# Reshaping a nanobody against a bacterial plasmid stabilization protein

The target is a bacterial plasmid stabilization system protein, or possibly one domain of it. The site is a mostly helical surface bordered by a strand, and the binder is a 125-residue nanobody.

Target sequence: MELKWTNKALSDLVRLHDFLVLANGPAAARAVQSLTAAPARLVEYPRIGERLEEFEPREVRRILVGSYEIRYEIQNTTISVLRLWHTREDR

Starting nanobody: EVQLVESGGGLVQAGGSLRLFCAASGFTFSSYTMAWLRQAPGKRREWVAYIFNSGNIIYADSVRDRFTISRDNAKNTVSLQMNSLKPEDTAIYFCAASKGSGLQGIIGLLYPQHWGQGTQVTVSS

Here is the predicted structure of the unmutated complex.
């Protein structure tokens, strides 16, 4: 399985960091580290996340990483990180 | 030895346009992710746009569809075309660079080790 990040997911990462750094620089750094490291587990266990039926027939799933949600898609041999959210954000 | 020099700033009326330039030297430009950031008086520096070594681009929501980032690897330059300028765009604009592509380039630009002295953009109403 190959792991890729969409432009939207990269923008989300920057947005989440910029929001957190206003309040707590070390927390922002830890969040970035956790969010960038967590998707590696999906290469081994692609279907560990909860499937989001609203995207069918696309196989879109989500995992929780601390206070954050990672939304991803499985297509053939590719896992694409689609979105990152803080769990208290409006989607 | 790494140098980034911004230029092209100035005073412009709201609704107007400016084009910023960043001249880069002292590194292998084509292997770096480049960015424009800005800092308004009394505010934190915020990102404006990233352009990856692949040519792929992301924009901040506040400038999407108004600003265009581009790079010229032959001339070692990055530019920012700013259209439909608003008073809220008034800031010092900085060019920044980080080695790497995609995710690694983004991570490096969250904590940039290389950026220029900036160029002032002032948008009057």

All structures here, and the effect of every replacement, are computed rather than measured. Numbering runs sequentially along each chain, not by an antibody scheme, and residues are the binder's unless marked as the target's.

## I106F

Ile106, in the CDR3 loop, rests against target Val14. Does I106F improve binding?

Prediction: No, it is a regression. The mutant cannot be placed on the target with confidence, so crowding by the larger ring is only a guess.

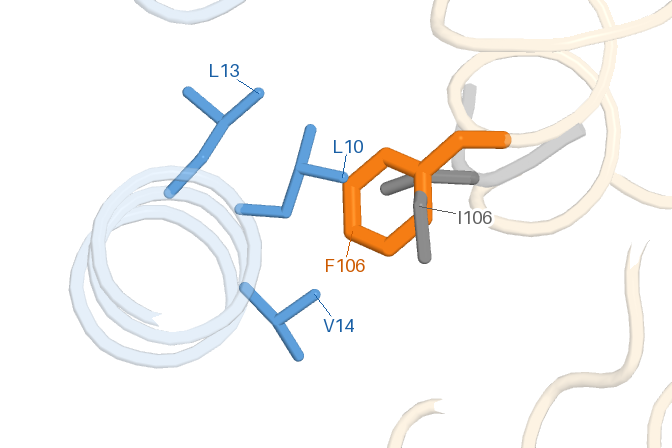
I106F near target Leu10, Leu13 and Val14, with the old side chain gray, the new one orange and target residues blue. Throughout, dashed lines are the polar contacts of just the one model drawn; the discussion ignores those that don't recur across predictions.

## L103A

Leu103 in CDR3 touches target Trp5, Leu10 and Thr36. Does L103A lose affinity?

Prediction: No, it gains affinity and is carried forward. Alanine still reaches target Trp5 and Thr36, while Asn56 gains a hydrogen bond to the target's Trp5 backbone and Arg44 leaves target Leu22. A smaller side chain may let the nanobody settle differently.

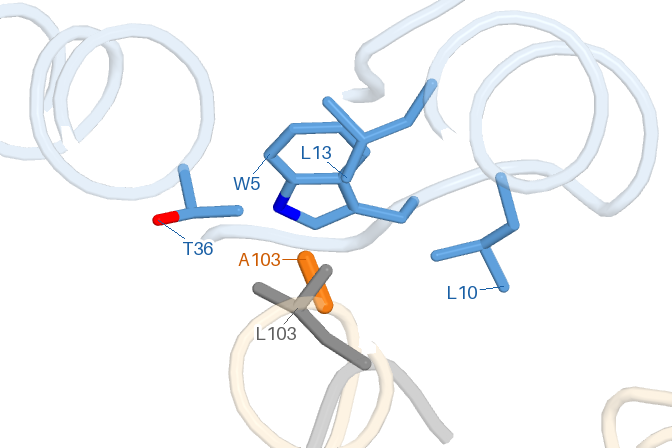
L103A beside target Trp5, Leu10, Leu13 and Thr36.

## G102A+I107K

In CDR3, Gly102 has no stable partner, while Ile107 lies against target Val32, Gln33 and Thr36. What is the call on G102A+I107K: keep, cut or indifferent?

Prediction: Keep; modelled binding improves. Ala102 meets target Trp5, and Lys107 retains target Val32 while hydrogen-bonding to Gln33. Lysine's greasy stem and polar tip plausibly suit this mixed patch, though either replacement could be responsible.

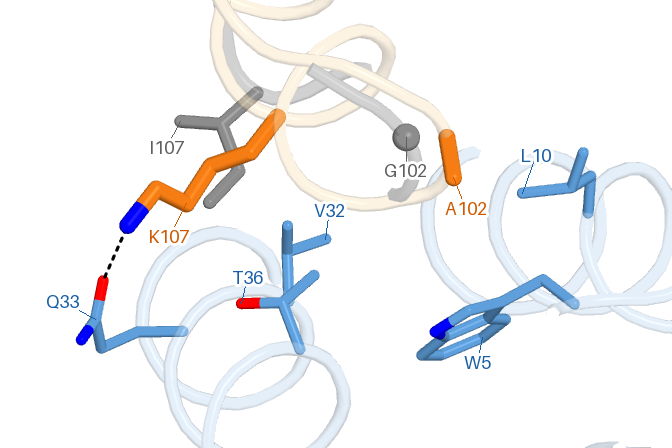
G102A+I107K with target Trp5, Leu10, Val32, Gln33 and Thr36.

## N56T

Asn56 in CDR2 touches and hydrogen-bonds to target Asn7. Is the effect of N56T on affinity positive, negative or null?

Prediction: Negative. Threonine only grazes target Asn7, probably because its hydroxyl has less reach, and it finds no new contact in compensation.

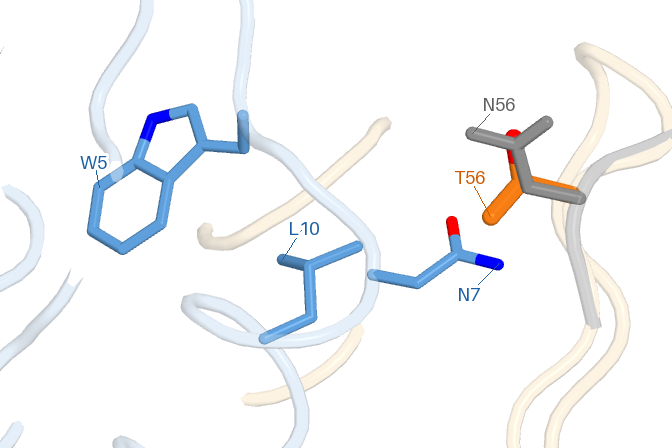
N56T near target Trp5, Asn7 and Leu10.

## F52L+A102R

Phe52 in CDR2 leans on target Leu10, and Ala102 on target Trp5. Is F52L+A102R favourable or unfavourable for binding?

Prediction: Strongly unfavourable. Both contacts survive, and Arg102 adds a hydrogen bond to the target's Leu3 backbone. However, Ile58 loses target Asn7, and Ile106 loses target Leu10 and Val14, suggesting a poorer fit along the helix.

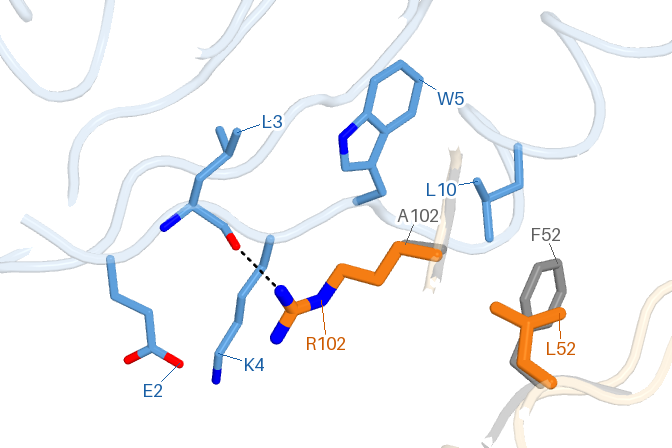
F52L+A102R with target Glu2, Leu3, Lys4, Trp5 and Leu10.

## A103Y

Ala103 sits against target Trp5 and Thr36. What is the net effect of A103Y on the best design so far?

Prediction: A net loss in binding. Tyrosine keeps both partners, but Asn56 parts from target Asn7 and Ala102 from target Trp5. The bulky ring may push its neighbours away.

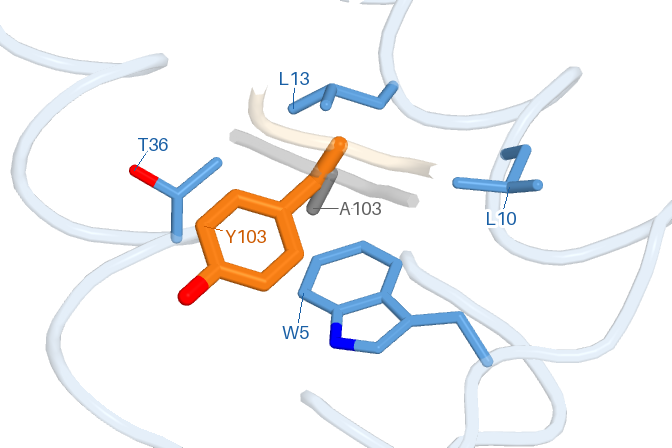
A103Y among target Trp5, Leu10, Leu13 and Thr36.

## N56Q+A103Q

Asn56 bonds to target Asn7, while Ala103 contacts target Trp5 and Thr36. Does N56Q+A103Q improve binding?

Prediction: No, it is a step back. Both glutamines keep those partners and add hydrogen bonds to target Trp5, yet Ala102 loses its contact there. Bulk at 103 may again be the trouble, although the pair does not isolate it.

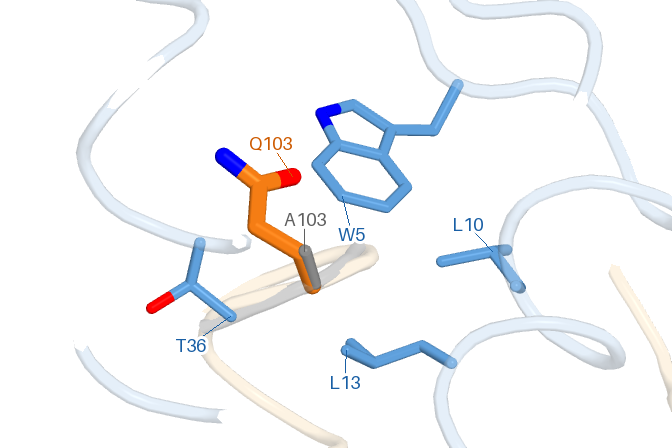
A103Q beside target Trp5, Leu10, Leu13 and Thr36.

## F52E+N56F

Phe52 touches target Leu10, and Asn56 bonds to target Asn7. Does F52E+N56F lose affinity?

Prediction: No, affinity is roughly preserved, but the mutant is not adopted. Glu52 has no lasting contact, while Phe56 finds target Lys4. New contacts from Lys107 to target Thr36 and from Tyr111 to target Val32 may offset the losses.

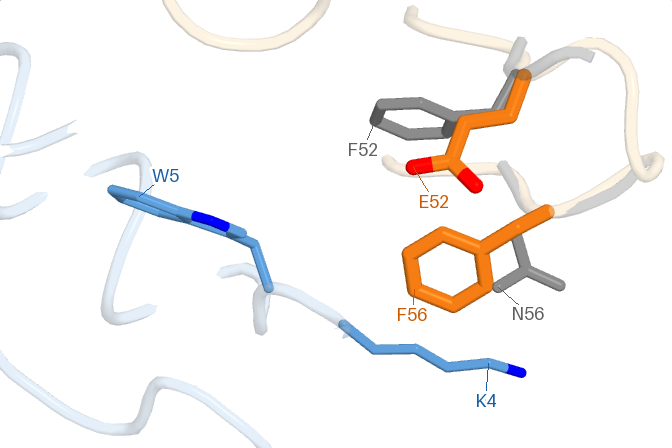
F52E+N56F near target Lys4 and Trp5, with the old binder laid onto the new pose.

## I58V+L110I

Ile58 in CDR2 covers target Asn7 and Leu10; Leu110 in CDR3 meets target His17 and Val32. Is I58V+L110I one to keep, cut or treat as indifferent?

Prediction: Cut; computed binding worsens sharply. Val58 trades target Asn7 for Ser11. Ile110 holds its partners, but neighbouring Tyr111 no longer lies against target His17. Exact shape seems to matter, since both replacements remain hydrophobic.

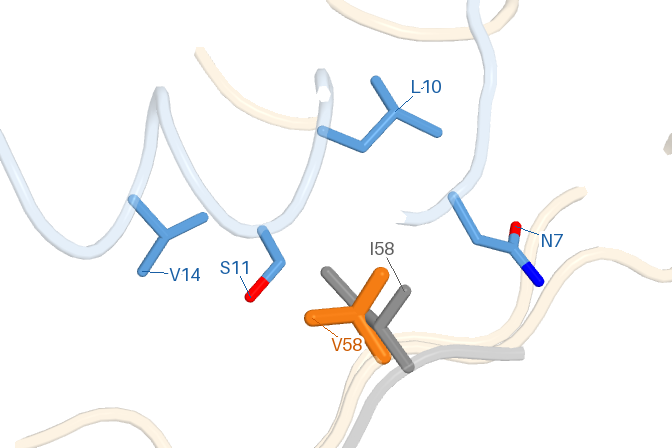
I58V with target Asn7, Leu10, Ser11 and Val14.

## S54D+I106V

Ser54 in CDR2 makes no consistent contact, while Ile106 now spans target Leu10, Leu13 and Val14. Is the effect of S54D+I106V on affinity positive, negative or null?

Prediction: Positive, and both are carried forward. Val106 keeps target Leu10 and Leu13, Asp54 finds no partner, and framework Trp47 loses a hydrogen bond to target Asp18. These contacts do not explain the gain.

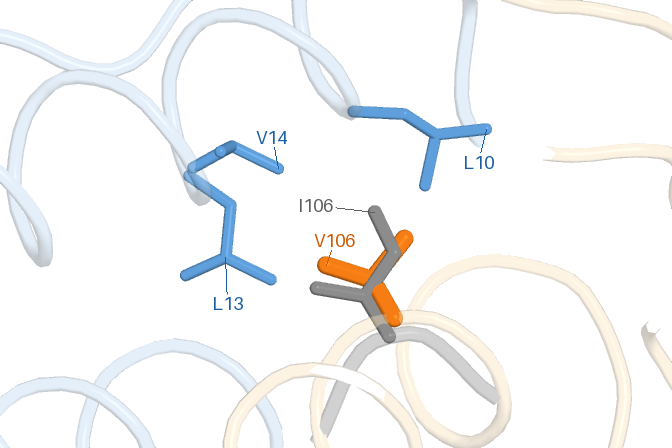
I106V beside target Leu10, Leu13 and Val14.

## Y50L+V106I

Tyr50 in CDR2 just brushes target Val14, and Val106 touches target Leu10 and Leu13. Is Y50L+V106I favourable or unfavourable for binding?

Prediction: Very unfavourable. Leu50 stays marginal and Ile106 regains target Val14, but Ile58 loses target Asn7 and Leu110 loses target Val32. Tyr50 may support the binding loops, though the restored isoleucine could share the blame.

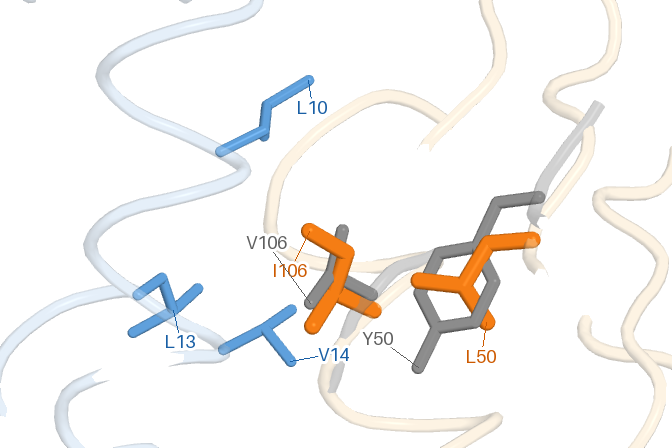
Y50L+V106I near target Leu10, Leu13 and Val14.

## S98A+A102G

Ser98 in CDR3 has no regular target partner, and Ala102 touches target Trp5. What is the net effect of S98A+A102G?

Prediction: A net gain in binding, making this the best design so far. Ala98 has no steady partner either, and Gly102 only skims target Leu10. The contacts offer no explanation; a change in the loop's preferred shape is one possibility.

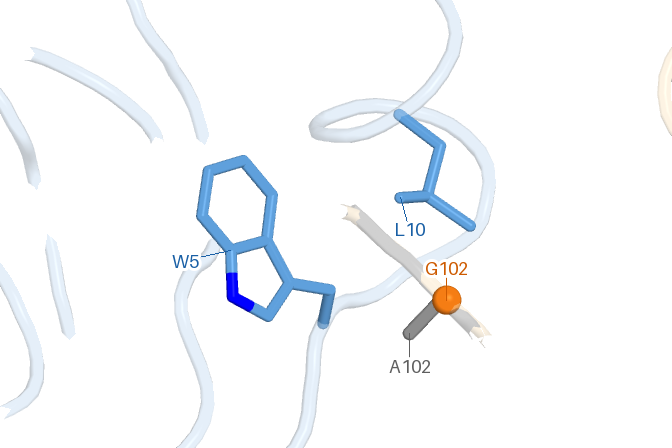
A102G with target Trp5 and Leu10.

## G102P+A103L

Gly102 grazes target Leu10, and Ala103 meets target Trp5 and Thr36. Is G102P+A103L an improvement in binding?

Prediction: No, a regression. Pro102 presses on target Leu10 and Leu103 keeps alanine's partners, but Val106 loses target Leu13, and Lys107 exchanges target Val32 and Gln33 for Thr36. A stiffer, bulkier segment may displace the rest of the loop.

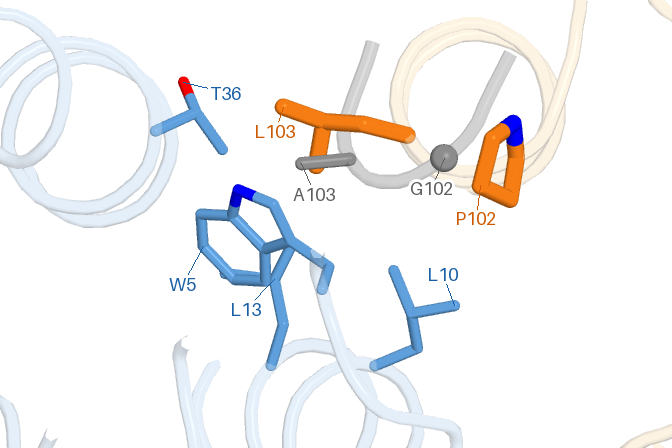
G102P+A103L among target Trp5, Leu10, Leu13 and Thr36.

## Q104E+K107I

Gln104 in CDR3 brushes target Thr36, while Lys107 touches target Val32 and bonds to Gln33. Does Q104E+K107I lose affinity?

Prediction: Yes, affinity is lost. Glu104 has no stable contact, and Ile107 reaches target Val32 and Thr36 without the hydrogen bond. That missing bond is a plausible cause, as is the added negative charge.

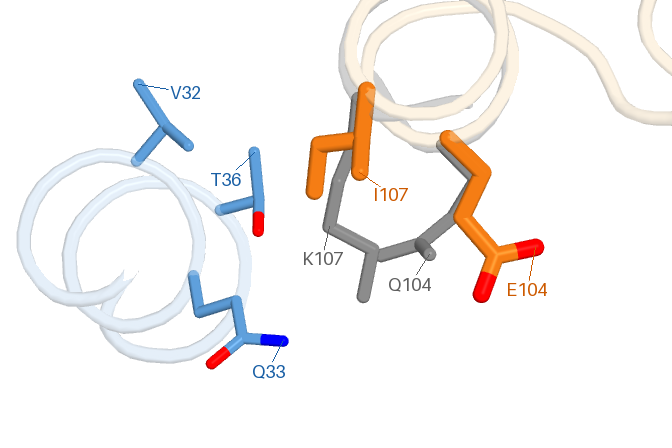
Q104E+K107I beside target Val32, Gln33 and Thr36.

## Q104N

Gln104 makes only glancing contact with target Thr36. What is the call on Q104N: keep, cut or indifferent?

Prediction: Indifferent; expected binding is flat, so glutamine stays. The shorter amide grazes the same residue, suggesting that its length matters little.

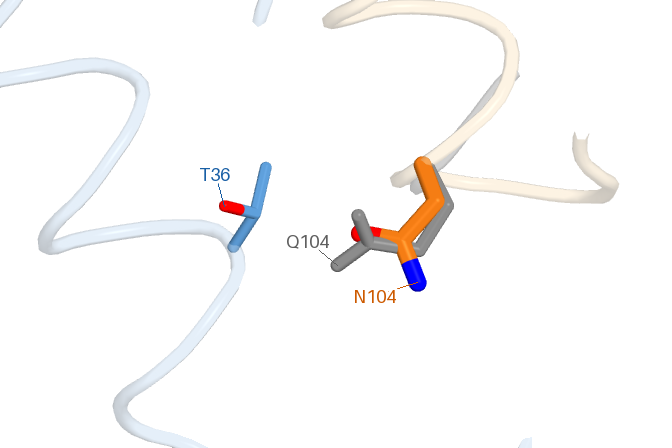
Q104N next to target Thr36.

## F52V+I58T

Phe52 and Ile58 share target Leu10, and Ile58 also touches target Asn7. Is the effect of F52V+I58T on affinity positive, negative or null?

Prediction: Strongly negative. Val52 loses steady contact, and Thr58 retains only target Leu10. Shrinking both side chains probably strips hydrophobic cover from the helix with nothing gained elsewhere.

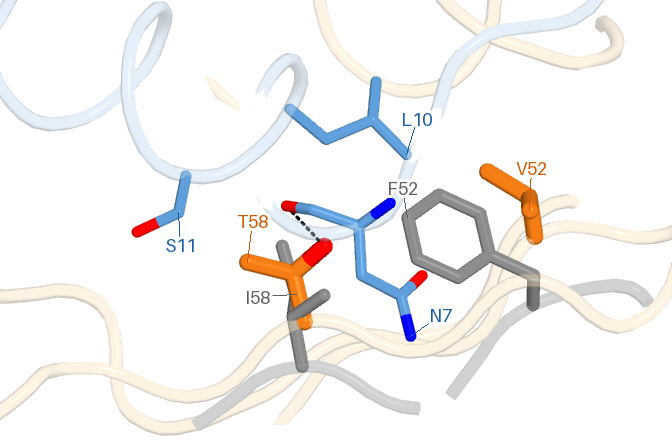
F52V+I58T with target Asn7, Leu10 and Ser11.

## G102R+Y111F

Gly102 skims target Leu10. Tyr111 in CDR3 rests on target His17 and Ala29, hydrogen-bonding to the histidine and to the alanine's backbone. Is G102R+Y111F favourable or unfavourable for binding?

Prediction: Highly unfavourable. Phe111 still touches target His17 but, lacking a hydroxyl, loses both bonds. Arg102 meets target Leu10 and bonds backbone to backbone with target Trp5, while Ala103 loses its contacts. Either disturbance could account for the drop.

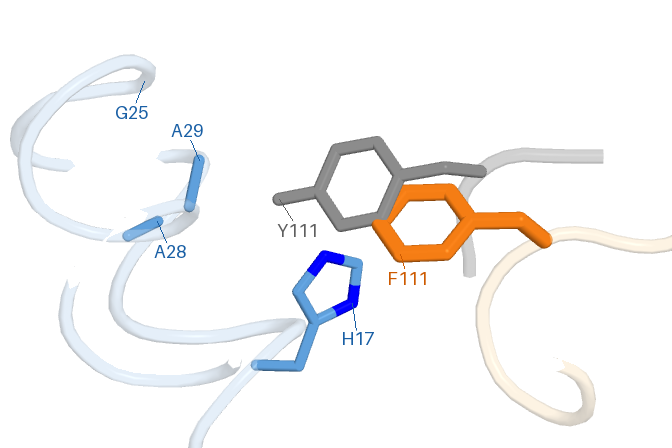
Y111F near target His17, Gly25, Ala28 and Ala29.

## I57V

Ile57 in CDR2 hydrogen-bonds through its backbone to target Asn7. What is the net effect of I57V on binding?

Prediction: Essentially none, and isoleucine stays. Valine makes the same bond, presumably because it does not involve the side chain.

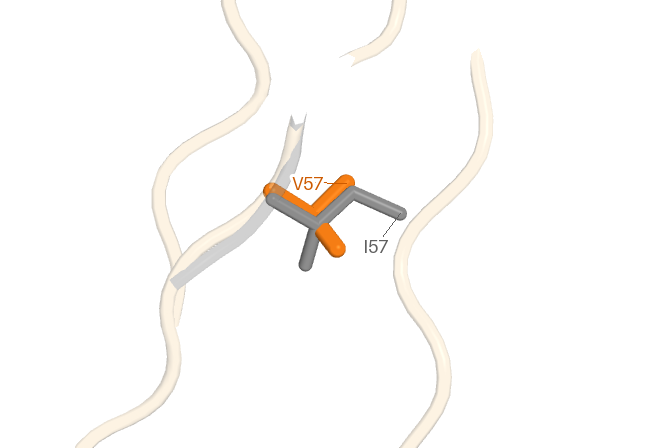
I57V, with no target residue close enough to be drawn.

## The final design: S54D+S98A+L103A+I106V+I107K

The overall best emerges from the S98A+A102G step, which returns position 102 to its original glycine. It is predicted to bind far better than the start, with a confidently modelled interface.

Final nanobody: EVQLVESGGGLVQAGGSLRLFCAASGFTFSSYTMAWLRQAPGKRREWVAYIFNDGNIIYADSVRDRFTISRDNAKNTVSLQMNSLKPEDTAIYFCAAAKGSGAQGVKGLLYPQHWGQGTQVTVSS

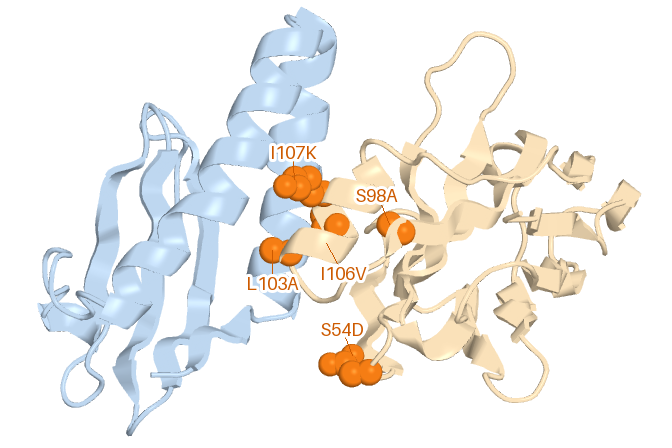
The whole final complex, with the target pale blue, the binder pale orange and side chains that differ from the start as orange spheres.

## What this target wants

The predictions favour a compact CDR3 segment facing target Trp5, Leu10 and Leu13. The cleanest evidence is at 103, where alanine beats both leucine and tyrosine. Gly102 and Val106 fit that picture, but they arrive in paired changes with Ala98 and Asp54, so individual credit is uncertain.

Farther along the loop, the favoured side chains mix packing with hydrogen bonding: Lys107 for target Val32 and Gln33, Leu110 for target Val14, His17 and Val32, and Tyr111 for target His17 and Ala29. Elsewhere, aromatic Trp47 and Tyr50 cover target Val14, hydrophobic Phe52 and Ile58 cover target Leu10, and Asn56 and the backbone of 57 bond to target Asn7. Glu52 with Phe56 is a roughly equal alternative, and 57 and 104 tolerate conservative shortening.

The predictions argue against large side chains at 103, phenylalanine at 106 and threonine at 56. Paired mutants also caution against arginine or proline at 102, shrinking Ile58, and replacing Tyr50, Lys107, Leu110 or Tyr111. A new hydrogen bond appears to be a poor trade when neighbouring residues lose their fit.